# Refining a minibinder against bacterial catalase peroxidase

The target is a bacterial catalase peroxidase, possibly a single domain of it: MESFAFLEPVADGFRNYFKGPGSVPVEHLLVDKAQLLTLTAPEMTVLVGGLRVLGANAGGSRHGVFTDRPGVLTPDFFVNLLDMRTTWQPANGVYEGKDRQTGQQKWTATRVDLAFGSNAVLRALAEVYASADGQTKFVHDFVAAWTKVMNLDRYDLT

The starting design is a 65-residue minibinder: PDFDEEKFMRVFYLFISLMRGKPGIYEELAGYFSEEELEDIRERSKIYKKIITDIVNNPEKYANQ

Backbone model:
Amino acid sequence: MESFAFLEPVADGFRNYFKGPGSVPVEHLLVDKAQLLTLTAPEMTVLVGGLRVLGANAGGSRHGVFTDRPGVLTPDFFVNLLDMRTTWQPANGVYEGKDRQTGQQKWTATRVDLAFGSNAVLRALAEVYASADGQTKFVHDFVAAWTKVMNLDRYDLT
Amino acid sequence: PDFDEEKFMRVFYLFISLMRGKPGIYEELAGYFSEEELEDIRERSKIYKKIITDIVNNPEKYANQ
């Protein structure tokens, strides 16, 4: 089984979510939850991106919902995260994504969402699904990862 | 507030675990979420389980858009 081991902390400039020395980088949060679900990095990536565009957020939150078609399974999370027309700025405890030319705010994001654009390994995975031919692969990989997770009915299978 | 990243990952885990029907997950995680949060996630998980079941059963409907 592939693991998230290649995502162990590196000096890539992403803000440490626990603040200060000894805090766990965002990548480690992803690794922790992937290990609980026995998911590889590509599987976690596609599940995060898919659940975000489906709007599977608590409390009606729109953080990370990078799509004009919420509720439709598309690779829009990755397409819009990596869109060079969008600038990301910290504001109000989160990040705001604004059109570079007009300044119109389109998105809000957490640091976890932005890790797929800033961490070199996660970004490489995001680029696969954001590609012009990425839709078919994204949908099939989402279905495979989801089916794997839904078939985990034994706690000790990993 | 530290809502944005750690809360998302806890919600992600709880959401998937509820949709798996993992026994006792609600009680296991009660200390990490308010009762209001747990009920919200529980109700929304029913909605998304239905949507994703359709996707799993009809992947070509979504793959070729």

Every structure and binding outcome described here is computed rather than measured.

The site is a largely helical, hydrophobic surface with polar edges. The binder's first helix lays Phe8, Phe12 and Ile16 across a patch that includes target Leu37, Met44, Val48 and Leu51. Target Lys33 and Arg111 lie toward one end of that helix, and target Trp146 and Met150 toward the other. The binder's third helix meets the target loop from Gly55 to Gly59, and its fourth reaches target Gln135 to His140.

## Trial 1: Val56Asp/Ala63Phe

With Val56Asp/Ala63Phe, the binder is predicted to bind far more weakly than the starting design. Originally, Val56 rests on target Val143, while Ala63 fits against target Thr136 and Val139. The variant cannot be placed reliably, so its contacts are unknown. A buried charge or an oversized ring could be responsible, and neither change is kept.

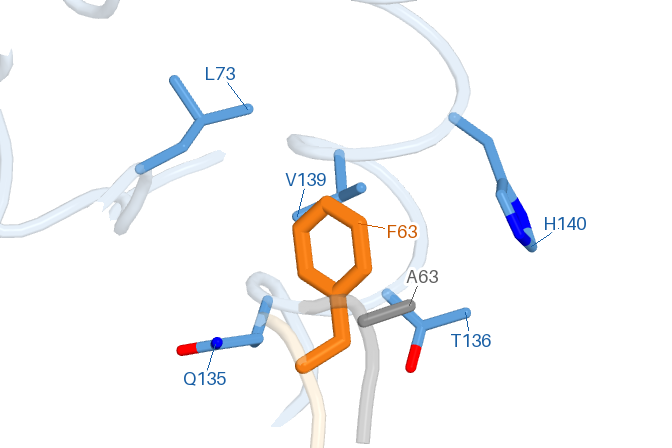
Ala63Phe overlaid on the earlier pose, with the old side chain gray, the new one orange, and target residues including Thr136 and Val139 blue. In every panel, a dashed line is a polar contact in that particular model; only those that persist from model to model count as bonds in the text.

## Trial 2: Phe3Tyr/Met9Phe

In this binder, Phe3Tyr/Met9Phe boosts predicted binding. Tyr3 keeps the old contact with target His63 and also reaches target Val94 and Thr110. Phe9 occupies methionine's place among target Leu29, Leu30, Lys33 and Val112, where a rigid ring may fill the space better. Nearby, binder Glu6 gains a salt bridge to target Lys33, though binder Tyr13 loses some packing. The two changes cannot be credited separately, and both are carried forward.

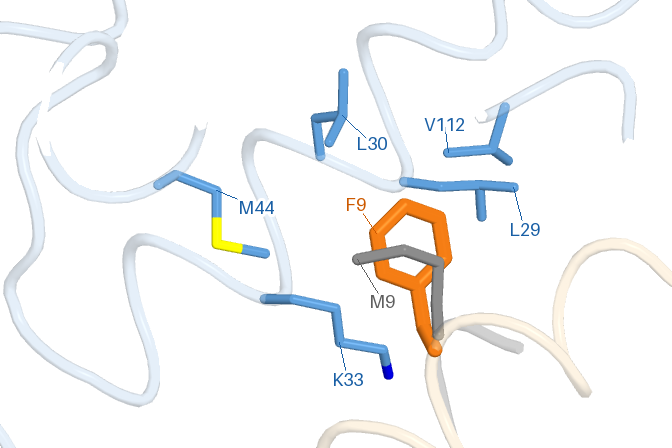
Met9Phe among target Leu29, Leu30, Lys33, Met44 and Val112.

## Trial 3: Phe15Tyr

In terms of modelled binding, Phe15Tyr is an improvement over the best design so far. Either ring lies against target Ala56 and Asn57, but tyrosine adds a hydrogen bond to the latter's backbone. Loops often leave backbone groups available, and pairing with one while preserving the ring's packing probably explains the gain. Tyr15 stays.

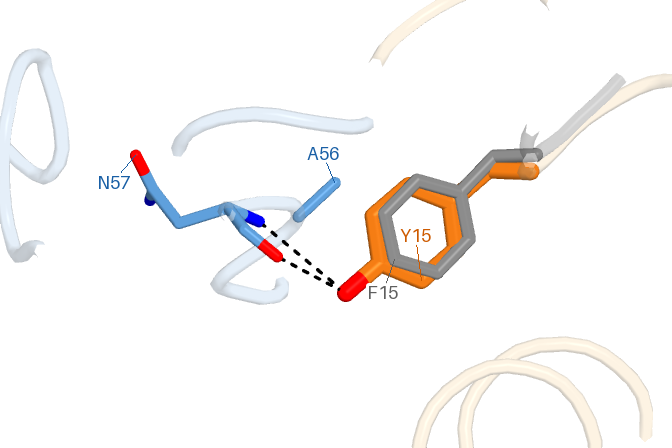
Phe15Tyr beside target Ala56 and Asn57.

## Trial 4: Lys7Tyr

The Lys7Tyr binder is predicted to bind more strongly than the best design so far. Lys7, on the first helix, has no lasting target contact, and tyrosine only grazes target Ala58. The contacts do not explain the gain, but Tyr7 is carried forward.

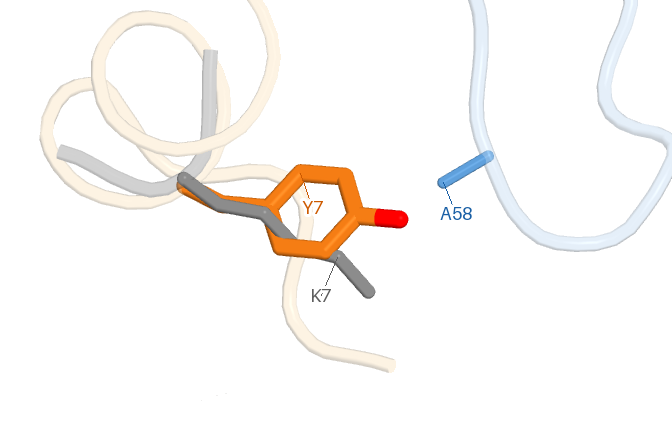
Lys7Tyr near target Ala58.

## Trial 5: Tyr13Leu/Lys22Leu/Glu28Lys

Tyr13Leu/Lys22Leu/Glu28Lys leaves predicted binding about the same. Tyr13 hydrogen-bonds to the backbone of target Lys33 and touches target Leu36, Leu37 and Met44, whereas leucine retains only the Leu37 contact. Binder positions 22 and 28, previously making little or no contact, now meet target Tyr155 and Thr158 respectively. Gains and losses may cancel, and the set is not adopted.

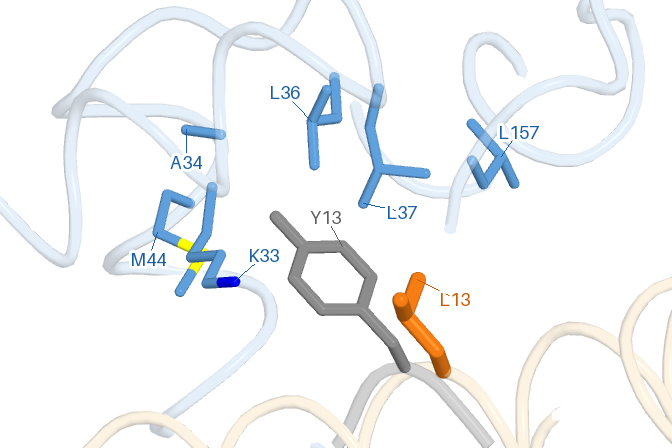
Tyr13Leu beside target Lys33, Leu36, Leu37 and Met44.

## Trial 6: Arg20Tyr/Ile52Met

For computed binding, Arg20Tyr/Ile52Met is a large step backward. Arg20, at the end of the first helix, hydrogen-bonds to the backbone of target Val149. Tyrosine bonds to target Trp146 instead and loses touch with target Leu152. Met52 keeps isoleucine's neighbors, target Leu54, Phe142 and Trp146. The bulky ring or the more flexible methionine may fit poorly, and both are dropped.

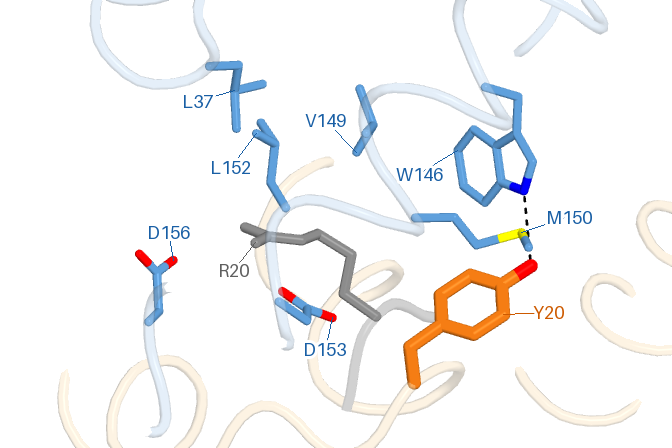
Arg20Tyr near target Trp146, Val149, Met150 and Leu152.

## Trial 7: Phe12Ile

With Phe12Ile, the binder is expected to bind more weakly than the best design so far. Phe12 spans target Met44, Leu47, Val48 and Leu51, while isoleucine reaches only the last. Hydrophobicity alone seems insufficient without the ring's reach, so Phe12 remains.

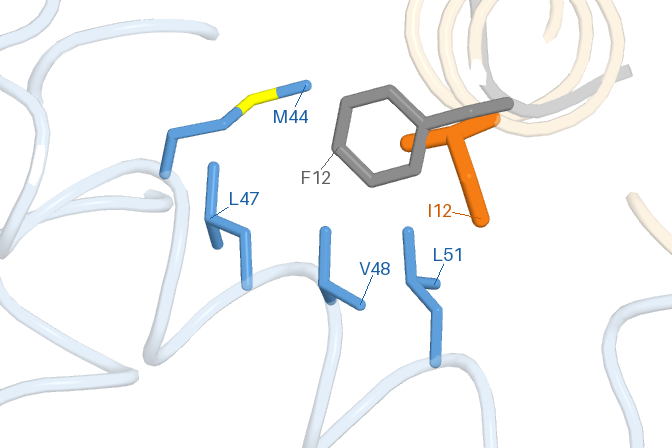
Phe12Ile with target Met44, Leu47, Val48 and Leu51.

## Trial 8: Tyr3Phe/Tyr13Glu

In this binder, Tyr3Phe/Tyr13Glu reduces predicted binding. Position 3 loses its hold on target His63 and Val94. Glu13 forms a salt bridge with target Lys33 but gives up tyrosine's backbone hydrogen bond and its contacts with target Leu36, Leu37 and Met44. The ion pair probably cannot repay the packing lost at both positions, and neither change is retained.

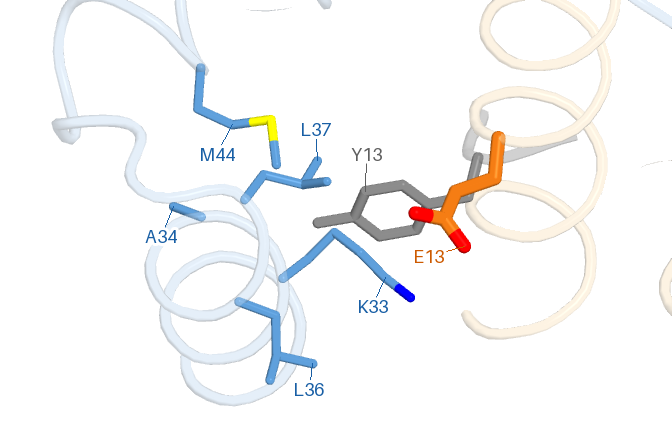
Tyr13Glu beside target Lys33, Leu36, Leu37 and Met44.

## Trial 9: Met19Glu

In terms of predicted binding, Met19Glu is a major setback. Met19, on the first helix, lies against target Trp146, and glutamate touches both that residue and target Met150. The likely cost is stripping water from a carboxylate between largely nonpolar side chains, something added contact does not offset. Met19 stays.

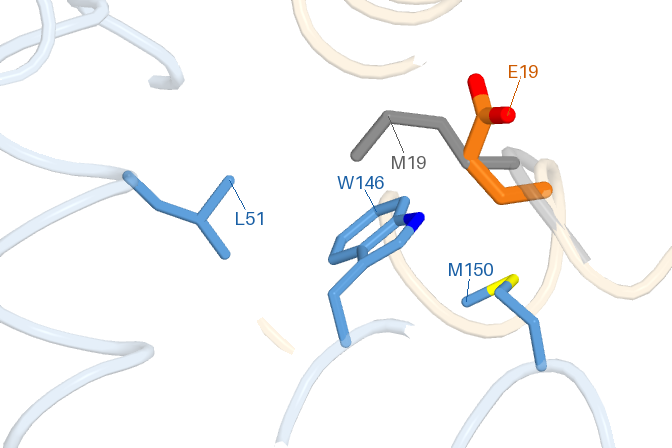
Met19Glu near target Leu51, Trp146 and Met150.

## Trial 10: Gln65Met

The Gln65Met binder is modelled to bind about as strongly as the best design so far. The terminal glutamine merely brushes target Val72 and Gln135, and methionine adds an equally faint touch on target Thr74. The position seems too loosely engaged for this swap to matter, and Gln65 remains.

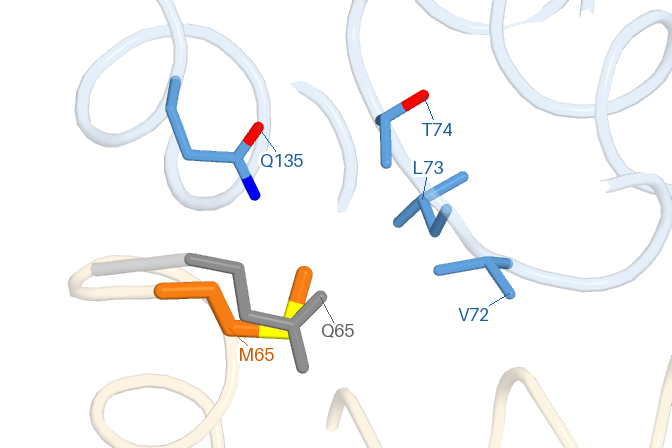
Gln65Met near target Val72, Thr74 and Gln135.

## Trial 11: Tyr13Lys/Tyr15Phe

Here, Tyr13Lys/Tyr15Phe lowers computed binding. Lys13 keeps only the contact with target Leu37 and brings a positive charge near target Lys33. Phe15 still lies on the target loop but cannot hydrogen-bond to its Asn57. Undoing the gain of trial 3 plausibly contributes, leaving lysine's share uncertain. Both changes are discarded.

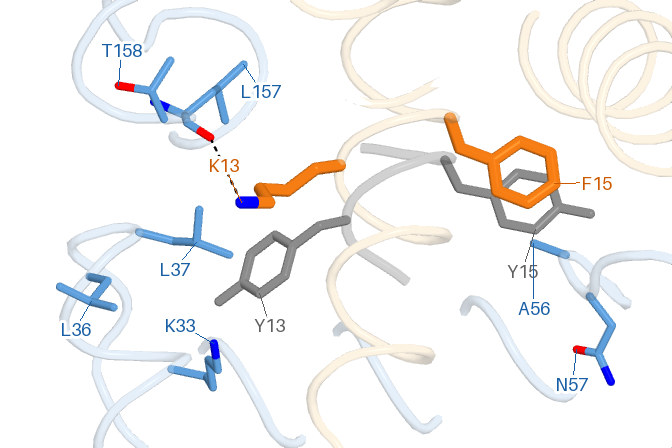
Tyr13Lys/Tyr15Phe with target Lys33, Leu37, Ala56 and Asn57.

## Trial 12: Arg20Lys

For predicted binding, Arg20Lys is neither a clear gain nor a clear loss. Lysine preserves the hydrogen bond to the backbone of target Val149 and the contact with target Met150, while trading target Leu152 for Leu157. One long, positive side chain apparently substitutes for the other, and the change is not adopted.

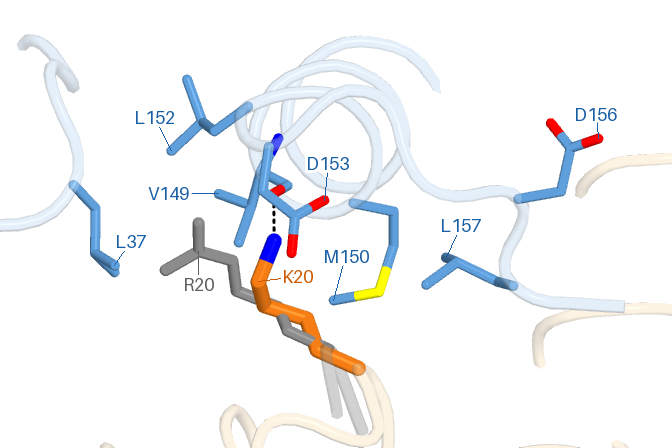
Arg20Lys near target Val149, Met150, Leu152 and Leu157.

## Trial 13: Ile55Tyr

With Ile55Tyr, the binder is predicted to bind more weakly than the best design so far. Ile55, on the third helix, rests on target Leu73. Tyrosine adds a hydrogen bond to that residue's backbone and reaches target Val139. However, binder Tyr62 and Ala63 lose their backbone hydrogen bonds to target Gln135 and Thr136, suggesting that the larger ring displaces the fourth helix. Ile55 stays.

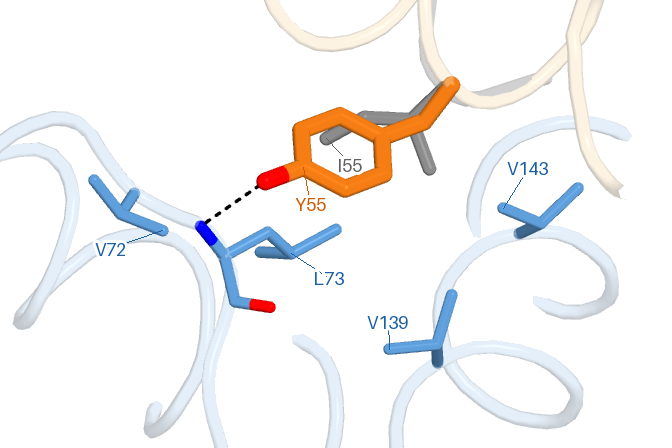
Ile55Tyr beside target Leu73 and Val139.

## Trial 14: Ile51Arg

In this binder, Ile51Arg does not appreciably alter modelled binding. This third-helix position exchanges hydrophobic contact with target Leu54 for packing and a backbone hydrogen bond at target Gly71. The trade appears even, and Ile51 is retained.

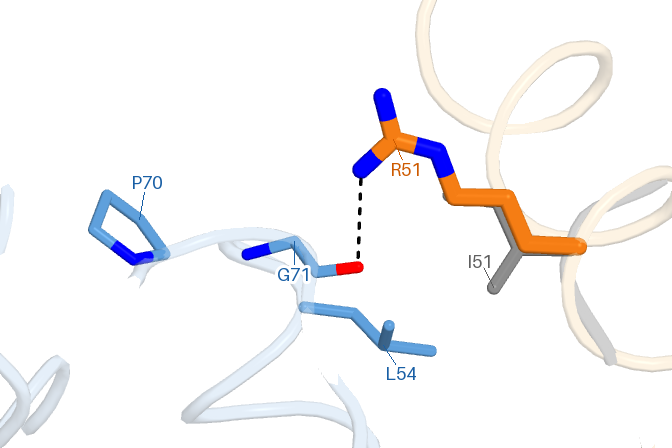
Ile51Arg near target Leu54, Pro70 and Gly71.

## Trial 15: Tyr13Leu/Arg20Val/Lys22Leu

In terms of predicted binding, Tyr13Leu/Arg20Val/Lys22Leu improves on the best design so far. Positions 13 and 20 both surrender hydrogen bonds to the target backbone. Leu13 sits against target Lys33 and Leu37, Val20 nestles among target Trp146, Val149 and Met150, and Leu22 takes over arginine's contact with target Leu152.

Together they may form a snugger hydrophobic patch. The same leucines bring no net gain in trial 5, which points toward Val20, but that trial also includes Glu28Lys, so valine's effect is not isolated. All three changes are carried forward.

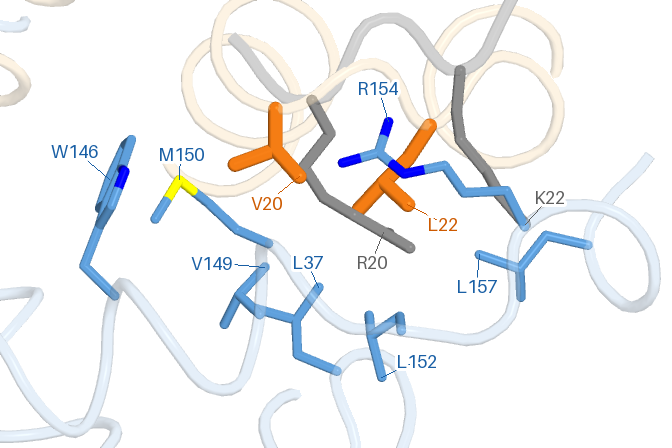
Arg20Val/Lys22Leu with target Trp146, Val149, Met150 and Leu152.

## Trial 16: Ile16Trp/Leu22Asp/Pro23Ser

The Ile16Trp/Leu22Asp/Pro23Ser binder is expected to bind far more weakly than the best design so far. Ile16 fits among target Leu37, Leu51 and Trp146. Tryptophan instead meets target Met150 and hydrogen-bonds to the backbone of target Val149, while binder Phe12 loses target Met44 and Leu47. Asp22 lets go of target Leu152, and position 23 has no stable contact either way. Crowding, lost hydrophobic contact or the removal of a rigid proline could each contribute. None of the changes is kept.

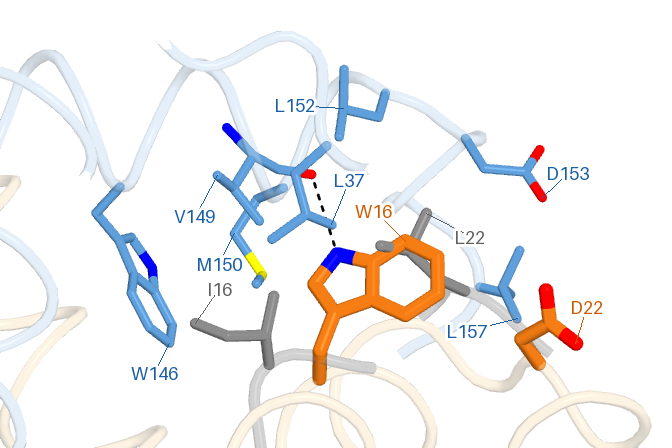
Ile16Trp/Leu22Asp with target Leu37, Trp146, Val149, Met150 and Leu152.

## The resulting design

The best design overall comes from trial 15: PDYDEEYFFRVFLLYISLMVGLPGIYEELAGYFSEEELEDIRERSKIYKKIITDIVNNPEKYANQ

It carries Phe3Tyr/Lys7Tyr/Met9Phe/Tyr13Leu/Phe15Tyr/Arg20Val/Lys22Leu. It is predicted to bind far more strongly than the starting design, with a confidently modelled interface.

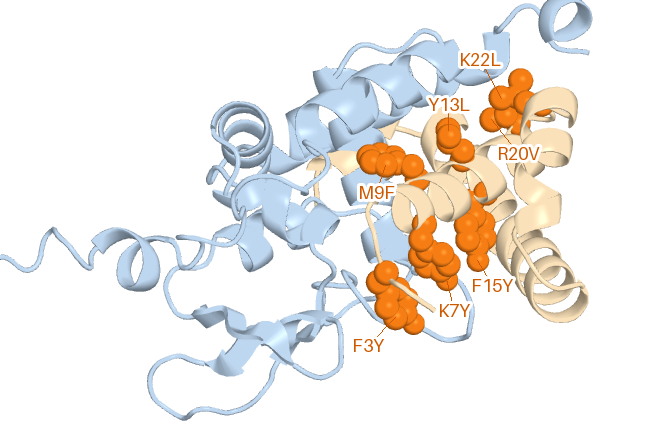
The final complex, with the target pale blue, the binder pale orange, and side chains that differ from the start as orange spheres.

## What this target wants from a binder

The predictions favor a hydrophobic first helix, with aromatic rings at binder positions 8, 9 and 12 followed by nonaromatic Leu13, Ile16, Met19 and Val20, and then Leu22 in the adjoining loop. Binder Ile52, Ile55 and Val56 extend that surface, while Tyr62 and Ala63 anchor its edge through their backbones.

Along the target's Gly55 to Asn57 stretch, the models favor tyrosines that both pack and hydrogen-bond to the backbone, as binder Tyr15 and Tyr48 do. Tyr15 and Tyr7 are the only gains shown individually, and the latter remains unexplained. Binder Glu5 and Glu6 complement target Arg111 and Lys33 at the rim.

The predictions argue against shrinking binder Phe12, putting a large ring at position 55, or placing a negative charge at 19. Combined changes suggest, less firmly, avoiding charges at 13 and 56, aspartate at 22, and bulky rings at 16, 20 and 63. A new hydrogen bond appears worthwhile mainly when the surrounding packing survives it.